Reshaping a minibinder against RaiA, swap by swap

The target is the ribosome-associated translation inhibitor RaiA from a Marinimicrobia bacterium, and the binder is a helical miniprotein of 85 residues. All structures and binding effects here are computed predictions, not measurements.

Target sequence: MNINFTARHFRAPDDLRDYAKDAVVRFEKHFDRIDQCEIVMLHENSVFMTEINLHIPQHDLYAKSSSPNGFKSIQGCIDKISSQIVKIVDQWKKHR

Starting design: SSKEREREAYKRINKKMLEFFKAIMAFERGEASIEELIKAMLELLKALKKDLPLLSPDRREFNTNQARAFFADAKQAIEEKAKAQ

Here is the predicted structure of the unmutated complex.
Amino acid sequence: MNINFTARHFRAPDDLRDYAKDAVVRFEKHFDRIDQCEIVMLHENSVFMTEINLHIPQHDLYAKSSSPNGFKSIQGCIDKISSQIVKIVDQWKKHR
Amino acid sequence: SSKEREREAYKRINKKMLEFFKAIMAFERGEASIEELIKAMLELLKALKKDLPLLSPDRREFNTNQARAFFADAKQAIEEKAKAQ
Repeated sequence: MNINFTARHFRAPDDLRDYAKDAVVRFEKHFDRIDQCEIVMLHENSVFMTEINLHIPQHDLYAKSSSPNGFKSIQGCIDKISSQIVKIVDQWKKHR
Repeated sequence: SSKEREREAYKRINKKMLEFFKAIMAFERGEASIEELIKAMLELLKALKKDLPLLSPDRREFNTNQARAFFADAKQAIEEKAKAQ
């Protein structure tokens, strides 16, 4: 999987970037192949906005989350994408 | 060197920030006690007192703003638990 992390208008500490990348790597347990994941963080007016695009065969998953807490903005996206993955996996179990 | 001391201070502060964030999440999920949350908060405060003055102005502002957001999140988590009782 190719993971691209971009921070706009601030310099992301290593721990913040690594938190985001490690969380996204865990999505690989649900799919044979993830093509790409794009993580963009914007910091403006004391608020972080995180966007995550996860590209897998036949699906593009997207989430956006904002918080004054940079880690929380990442976690909000992770939770939203995890919910979308659960729906996809449930659909596969019901259909063949 | 001065730059090495700043780099190490930045690493220590951001590690404690992450630990506090994890403590807040664990407390919200009922997996950690209020005492564990307070301990993580005190560890962050200790790191800020020691290391914040060693940072460049931009990094100092960044970590100050993040700490404020974390303290607000912790306060809200405690208040939500109190309301649930």

The starting design meets the target with its first and third helices. On helix 1, Y10 and N14 rest against the target's P13, and K15 makes a backbone hydrogen bond to the target's D15. Further along, L18 and F21 lie on the target's Y19 and F71, with F21 also reaching K72, and M25 meets the target's Q75.

On helix 3, F62 sits against the target's F10, P13 and F48, and Q66 also touches F48. The binder's A69 covers the target's P68 and N69, while F70 leans on the target's N69 and F71. The binder's D73 hydrogen-bonds to that N69 and forms a salt bridge with the target's K72.

Each trial makes its swaps on the current lead, the best design so far, and is compared with it. Swaps always name binder residues.

Trial 1. Is L18S+F62R predicted to bind less well than the current lead? Result: yes, far less well. The variant finds no reliable pose, so its contacts cannot be read. Serine is too short to cover the target's Y19 and F71 as L18 does, and arginine brings a charge to where F62 meets the target's F10, P13 and F48. Either could be responsible.

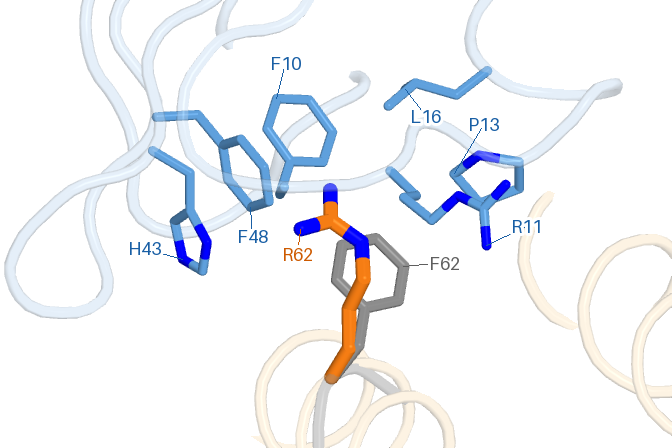
F62R overlaid on the earlier design's pose near the target's F10, P13 and F48, with the old side chain gray, the new one orange and target residues blue. These views use one predicted model apiece and draw its polar contacts as dashes; the text follows the consensus of the predictions, so the two can differ.

Trial 2. How does L18Y+F21V look for predicted binding? Result: poor, with a steep decline and no dependable placement on the target. Both swaps change the helix 1 residues that share the target's Y19 and F71. Tyrosine adds a rigid ring where valine takes one away, and shifting bulk along the helix probably fails to preserve the fit.

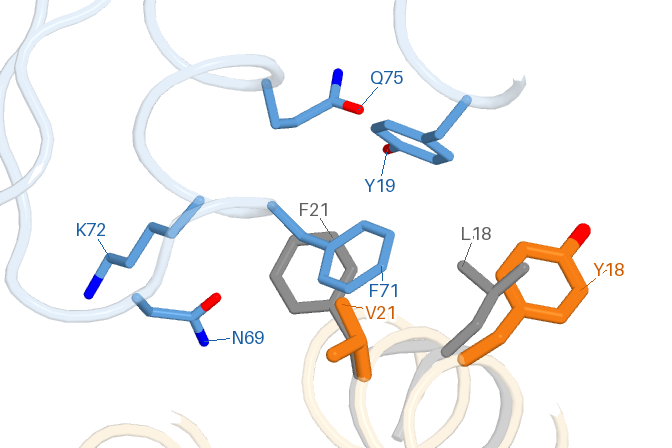
L18Y and F21V overlaid on the earlier pose, beside the target's Y19, F71 and K72.

Trial 3. Would you expect N14I+L18Q to loosen the binder's hold? Result: yes, the modelled hold is much looser. Isoleucine branches close to the backbone where N14 rests on the target's P13, and glutamine offers a neutral polar amide to the target's Y19 and F71. Both may fit poorly, but the pose is too uncertain to tell.

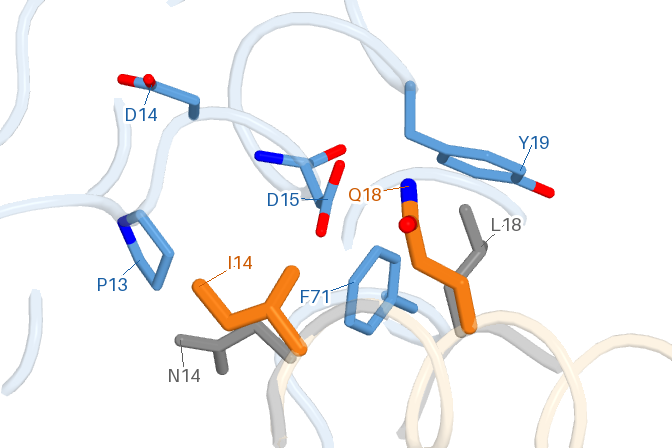
N14I and L18Q overlaid on the earlier pose, with the target's P13, D15, Y19 and F71.

Trial 4. Is L18F+F62A worth synthesizing if the goal is tighter binding? Result: no, it is predicted to bind far worse, and it does not dock convincingly. Alanine removes the helix 3 ring that covers the target's F10, P13 and F48. Phenylalanine keeps position 18 hydrophobic, but may be the wrong shape beside the target's Y19 and F71.

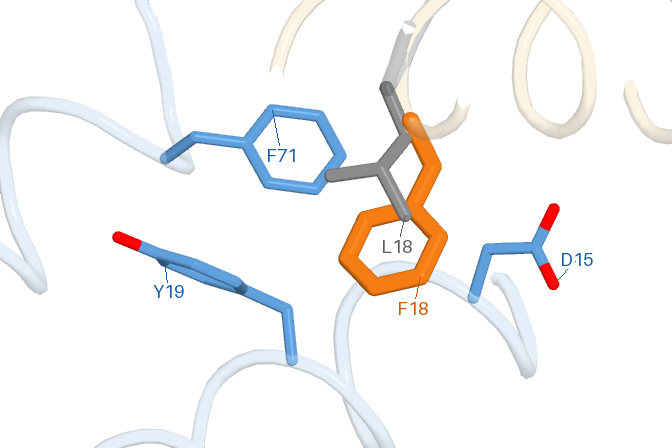
L18F beside the target's D15, Y19 and F71.

Trial 5. Is Y10A+N14P expected to bind less well than the current lead? Result: yes, the prediction is weaker and the pose unresolved. Both original residues touch the target's P13. Alanine gives up the tyrosine ring, and proline, lacking a backbone NH, tends to disrupt a helix, so the loss could come from packing or from distortion of helix 1.

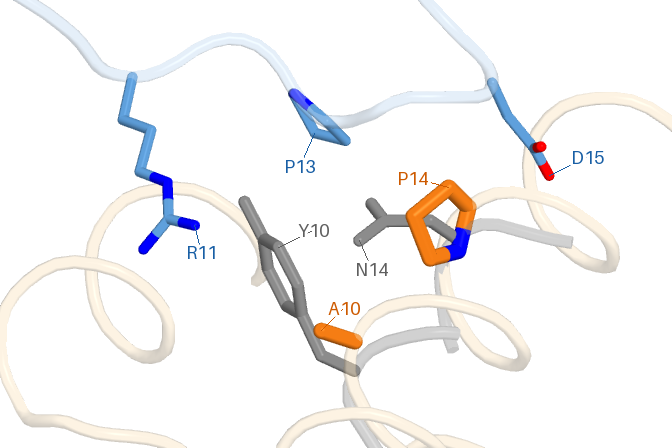
Y10A and N14P near the target's R11, P13 and D15.

Trial 6. How does L18I look for computed binding? Result: poor; it deteriorates sharply, leaving no trustworthy pose. This lone swap pins the loss on position 18. Isoleucine matches leucine in size and greasiness, but branches nearer the backbone and suits helices less well. That suggests shape matters against the target's Y19 and F71, and hydrophobicity alone is not enough.

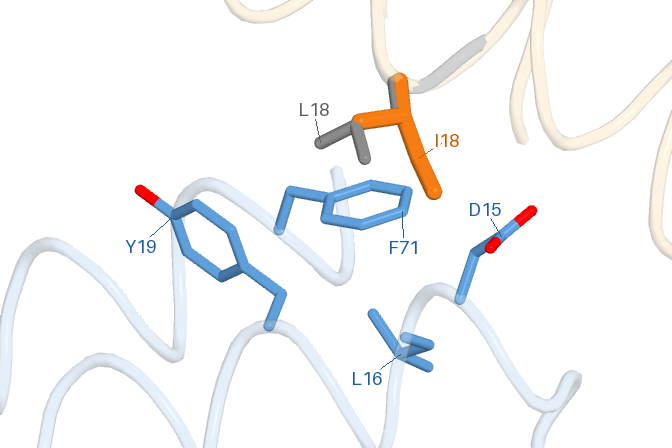
L18I overlaid on the earlier pose, near the target's D15, Y19 and F71.

Trial 7. Would you expect N14G+F70G to loosen the hold? Result: yes, greatly in the prediction, which settles on no clear pose. The swaps delete the side chains that touch the target's P13 from helix 1 and its N69 and F71 from helix 3. Glycine also makes helices floppier, so this need not mean that either original side chain is essential.

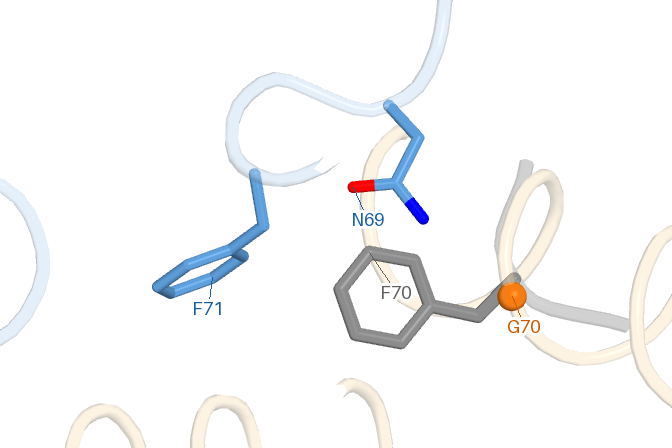
F70G next to the target's N69 and F71.

Trial 8. Is N14H+F21V worth making for tighter binding? Result: no, its expected binding is much worse and its placement doubtful. Histidine puts a ring beside the target's P13, while valine probably cannot span the target's Y19, F71 and K72 as F21 does. F21V also features in trial 2, which makes it a suspect, though it has a partner both times.

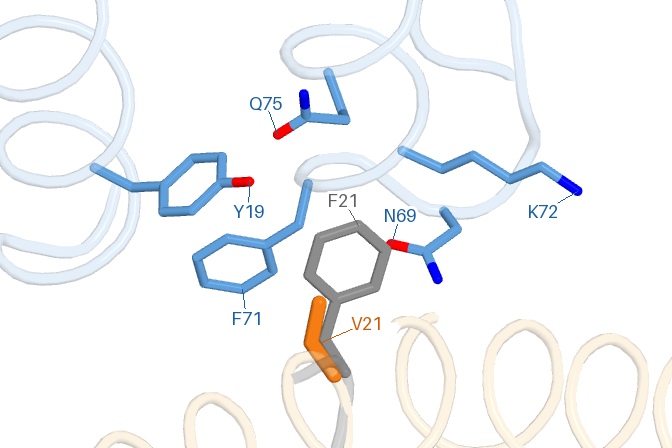
F21V overlaid on the earlier pose, facing the target's Y19, F71 and K72.

Trial 9. Is F21S+F62W predicted to bind less well than the current lead? Result: yes, by a wide margin. Serine strips away the ring lying on the target's Y19 and F71. Tryptophan keeps position 62 aromatic but may crowd the target's F10, P13 and F48. With no credible pose, the two effects cannot be separated.

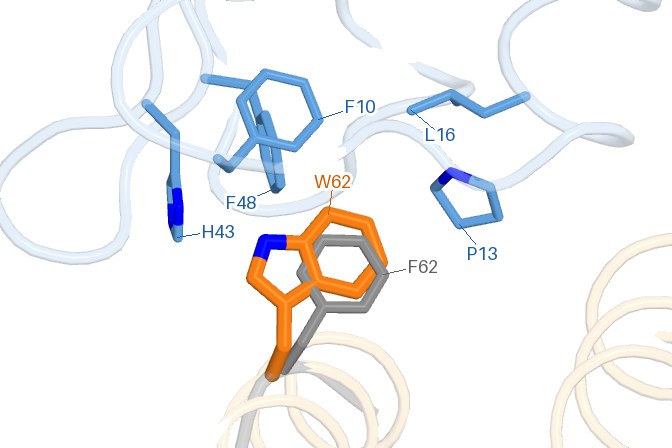
F62W overlaid on the earlier pose, among the target's F10, P13, H43 and F48.

Trial 10. How does K11L+M25I look for modelled binding? Result: poor, with a large drop and no firm docking position. On helix 1, K11 only grazes the target's D15, though leucine does remove a positive charge near that acid. Isoleucine is shorter and stiffer than M25 and may not follow it to the target's Q75. These modest contacts do not readily explain so large a loss.

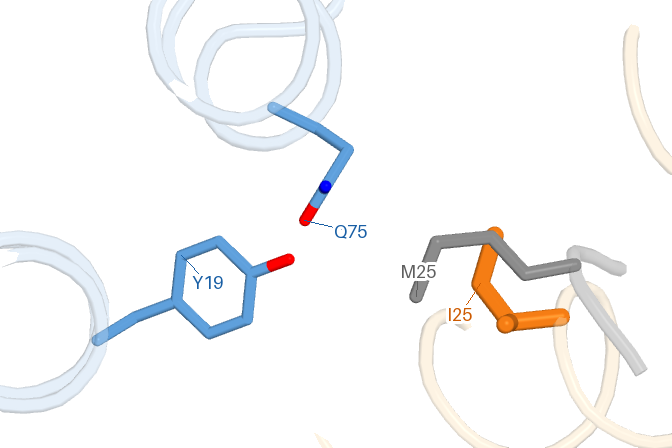
M25I beside the target's Y19 and Q75.

Trial 11. Would you expect L18R+Q66M to loosen the hold? Result: yes, the computed hold weakens greatly. Arginine puts a long, charged side chain where leucine meets the target's Y19 and F71. On helix 3, methionine removes the hydrogen-bonding amide that sits by the target's F48. No reliable pose emerges to show whether one swap or both are at fault.

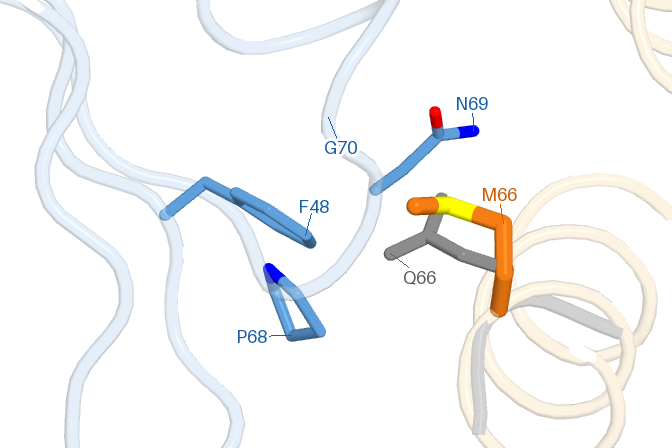
Q66M overlaid on the earlier pose, near the target's F48, P68, N69 and G70.

Trial 12. Is N14H+M25A worth synthesizing for tighter binding? Result: no, it is predicted to bind worse, with an uncertain pose. Histidine again changes the contact with the target's P13, and alanine is probably too short to reach the target's Q75. The decline is milder than in trial 8, hinting that, alongside N14H, M25A costs less than F21V.

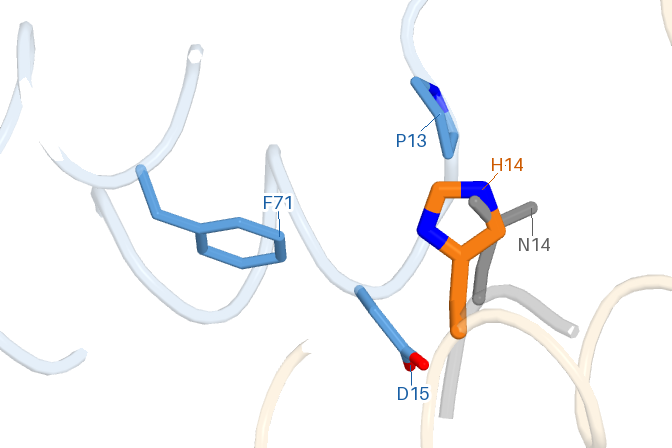
N14H near the target's P13, D15 and F71.

Trial 13. Is F21M+Q66Y expected to bind less well than the current lead? Result: yes, much less well, and it cannot be placed with confidence. Methionine is hydrophobic but offers no flat face to the target's Y19 and F71. Tyrosine may be too bulky for the space Q66 occupies by the target's F48.

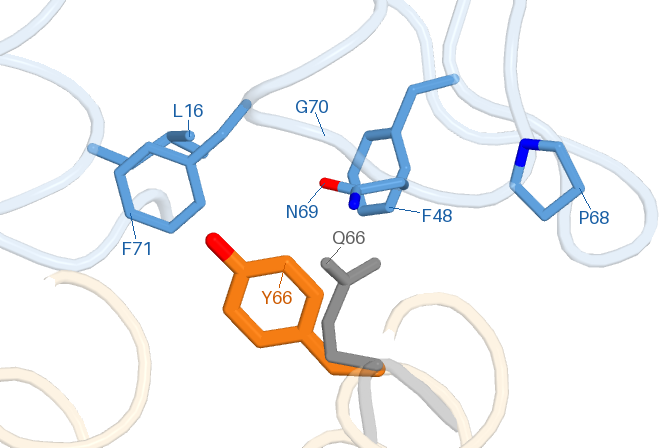
Q66Y overlaid on the earlier pose, with the target's F48, P68, G70 and F71.

Trial 14. How does L18A+Q66M look for predicted binding? Result: poor; it falls a long way, again without a usable pose. Alanine likely leaves a gap over the target's Y19 and F71, and methionine once more replaces the amide near the target's F48. Q66M is shared with trial 11, but both trials also change position 18, so the blame stays open.

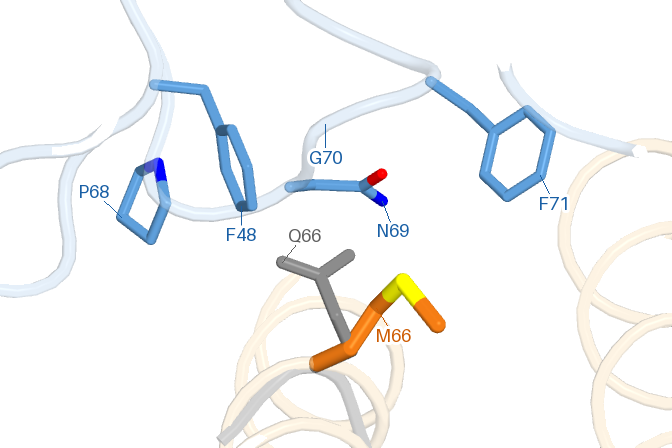
Q66M overlaid on the earlier pose, beside the target's F48, N69, G70 and F71.

Trial 15. Would you expect M17L to loosen the hold? Result: no, the modelled hold tightens, and this variant becomes the current lead. Position 17 on helix 1 makes no lasting contact with the target as either residue, so contacts do not explain the gain. Leucine is less flexible than methionine and might steady the binder's own packing.

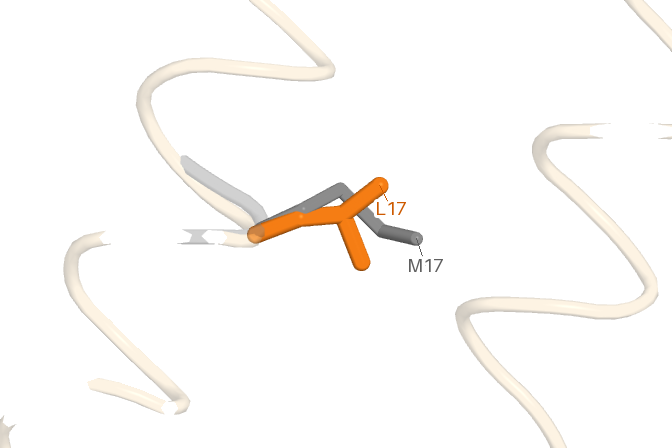
M17L, with no target residue close enough to be drawn.

Trial 16. Is K15R+D58E worth synthesizing for tighter binding? Result: yes, it is predicted to bind far better, and both swaps join M17L in the current lead. R15 keeps the backbone hydrogen bond to the target's D15 and adds a salt bridge with it. The binder's L18 now touches that aspartate too, while N14 loses touch with it. Position 58, on helix 3, stays clear of the target before and after. Arginine's broad charged tip pairs well with a carboxylate, making it the likelier cause, though neither swap is tested alone.

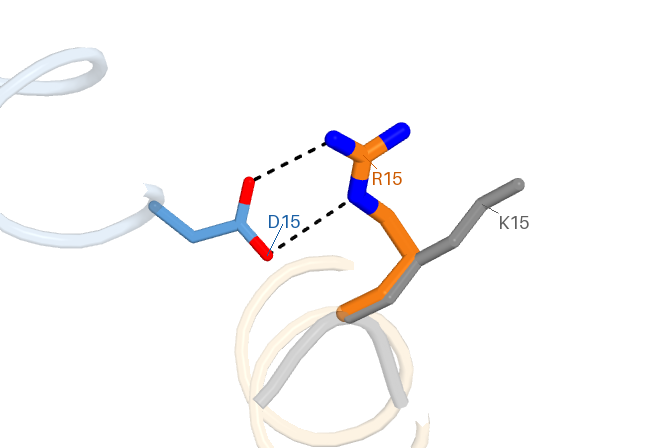
K15R beside the target's D15.

Trial 17. Is L18R+F70S predicted to bind less well than the current lead? Result: no, it is expected to bind better, and both swaps are kept. R18 preserves leucine's packing against the target's D15, Y19 and F71 and adds salt bridges to the target's D15 and D22. Its long stem seems to stand in for leucine while its tip reaches the acids. S70 gives up packing on the target's N69 and F71 for a hydrogen bond to N69. The credit cannot be divided. L18R is also part of the loss in trial 11, so the difference may lie in its partner swap or in the changes kept since.

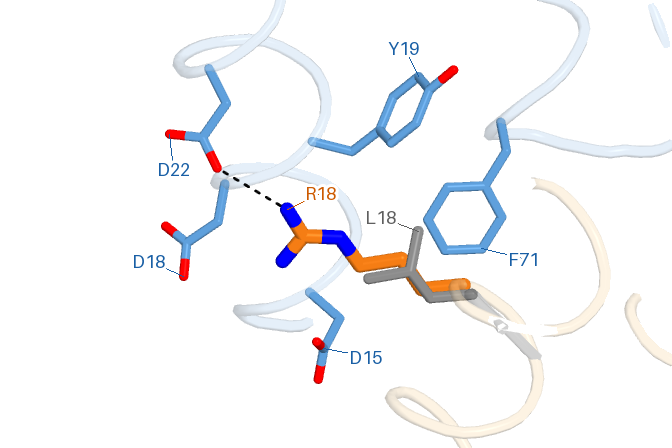
L18R among the target's D15, D18, Y19, D22 and F71.

The best design overall is K15R+M17L+L18R+D58E+F70S. It has a confidently modelled interface and is predicted to bind far better than the start.

Final design: SSKEREREAYKRINRKLREFFKAIMAFERGEASIEELIKAMLELLKALKKDLPLLSPERREFNTNQARASFADAKQAIEEKAKAQ

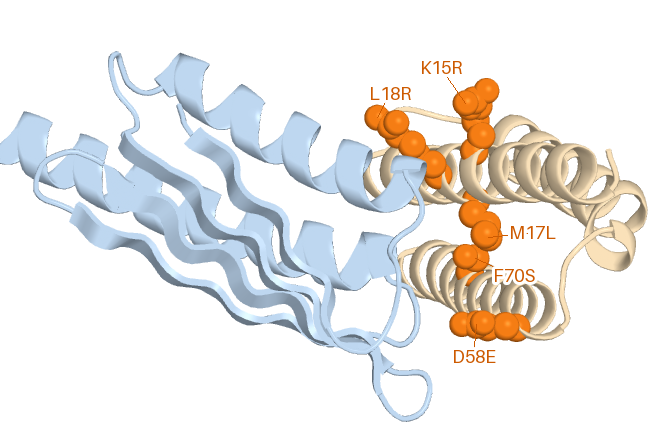
The final complex, with the target pale blue, the binder pale orange and the side chains that differ from the start as orange spheres.

So what does this target want? The predictions favor keeping two aromatic anchors: the binder's F21 against the target's Y19, F71, K72 and Q75, and the binder's F62 against the target's F10, P13, H43 and F48. Every variant that changes either has much weaker predicted binding, though each carries a second swap. The binder's Y10 and N14 by the target's P13, and M25 by its Y19 and Q75, also look best left alone.

Toward the target's acidic D15 and D22, the predictions favor arginine at binder positions 15 and 18. In the final model R18 makes the salt bridges while still covering the target's Y19 and F71, and R15 holds D15 through packing and its backbone hydrogen bond. Away from the interface, leucine is favored at position 17.

Along the target's stretch from P68 to K72, the favored binder residues are small or polar. A69 fits against P68 and N69, S70 and D73 hydrogen-bond to N69, and D73 pairs with K72. Q66 touches the target's F48 and hydrogen-bonds to the backbone of its G70, a bond methionine could not match.

The predictions argue against isoleucine at position 18 and, less directly, against short or aromatic residues there, replacing Q66, or putting glycine or proline into the contact helices. They favor a binder that keeps its aromatic packing and adds complementary charges and hydrogen bonds around it.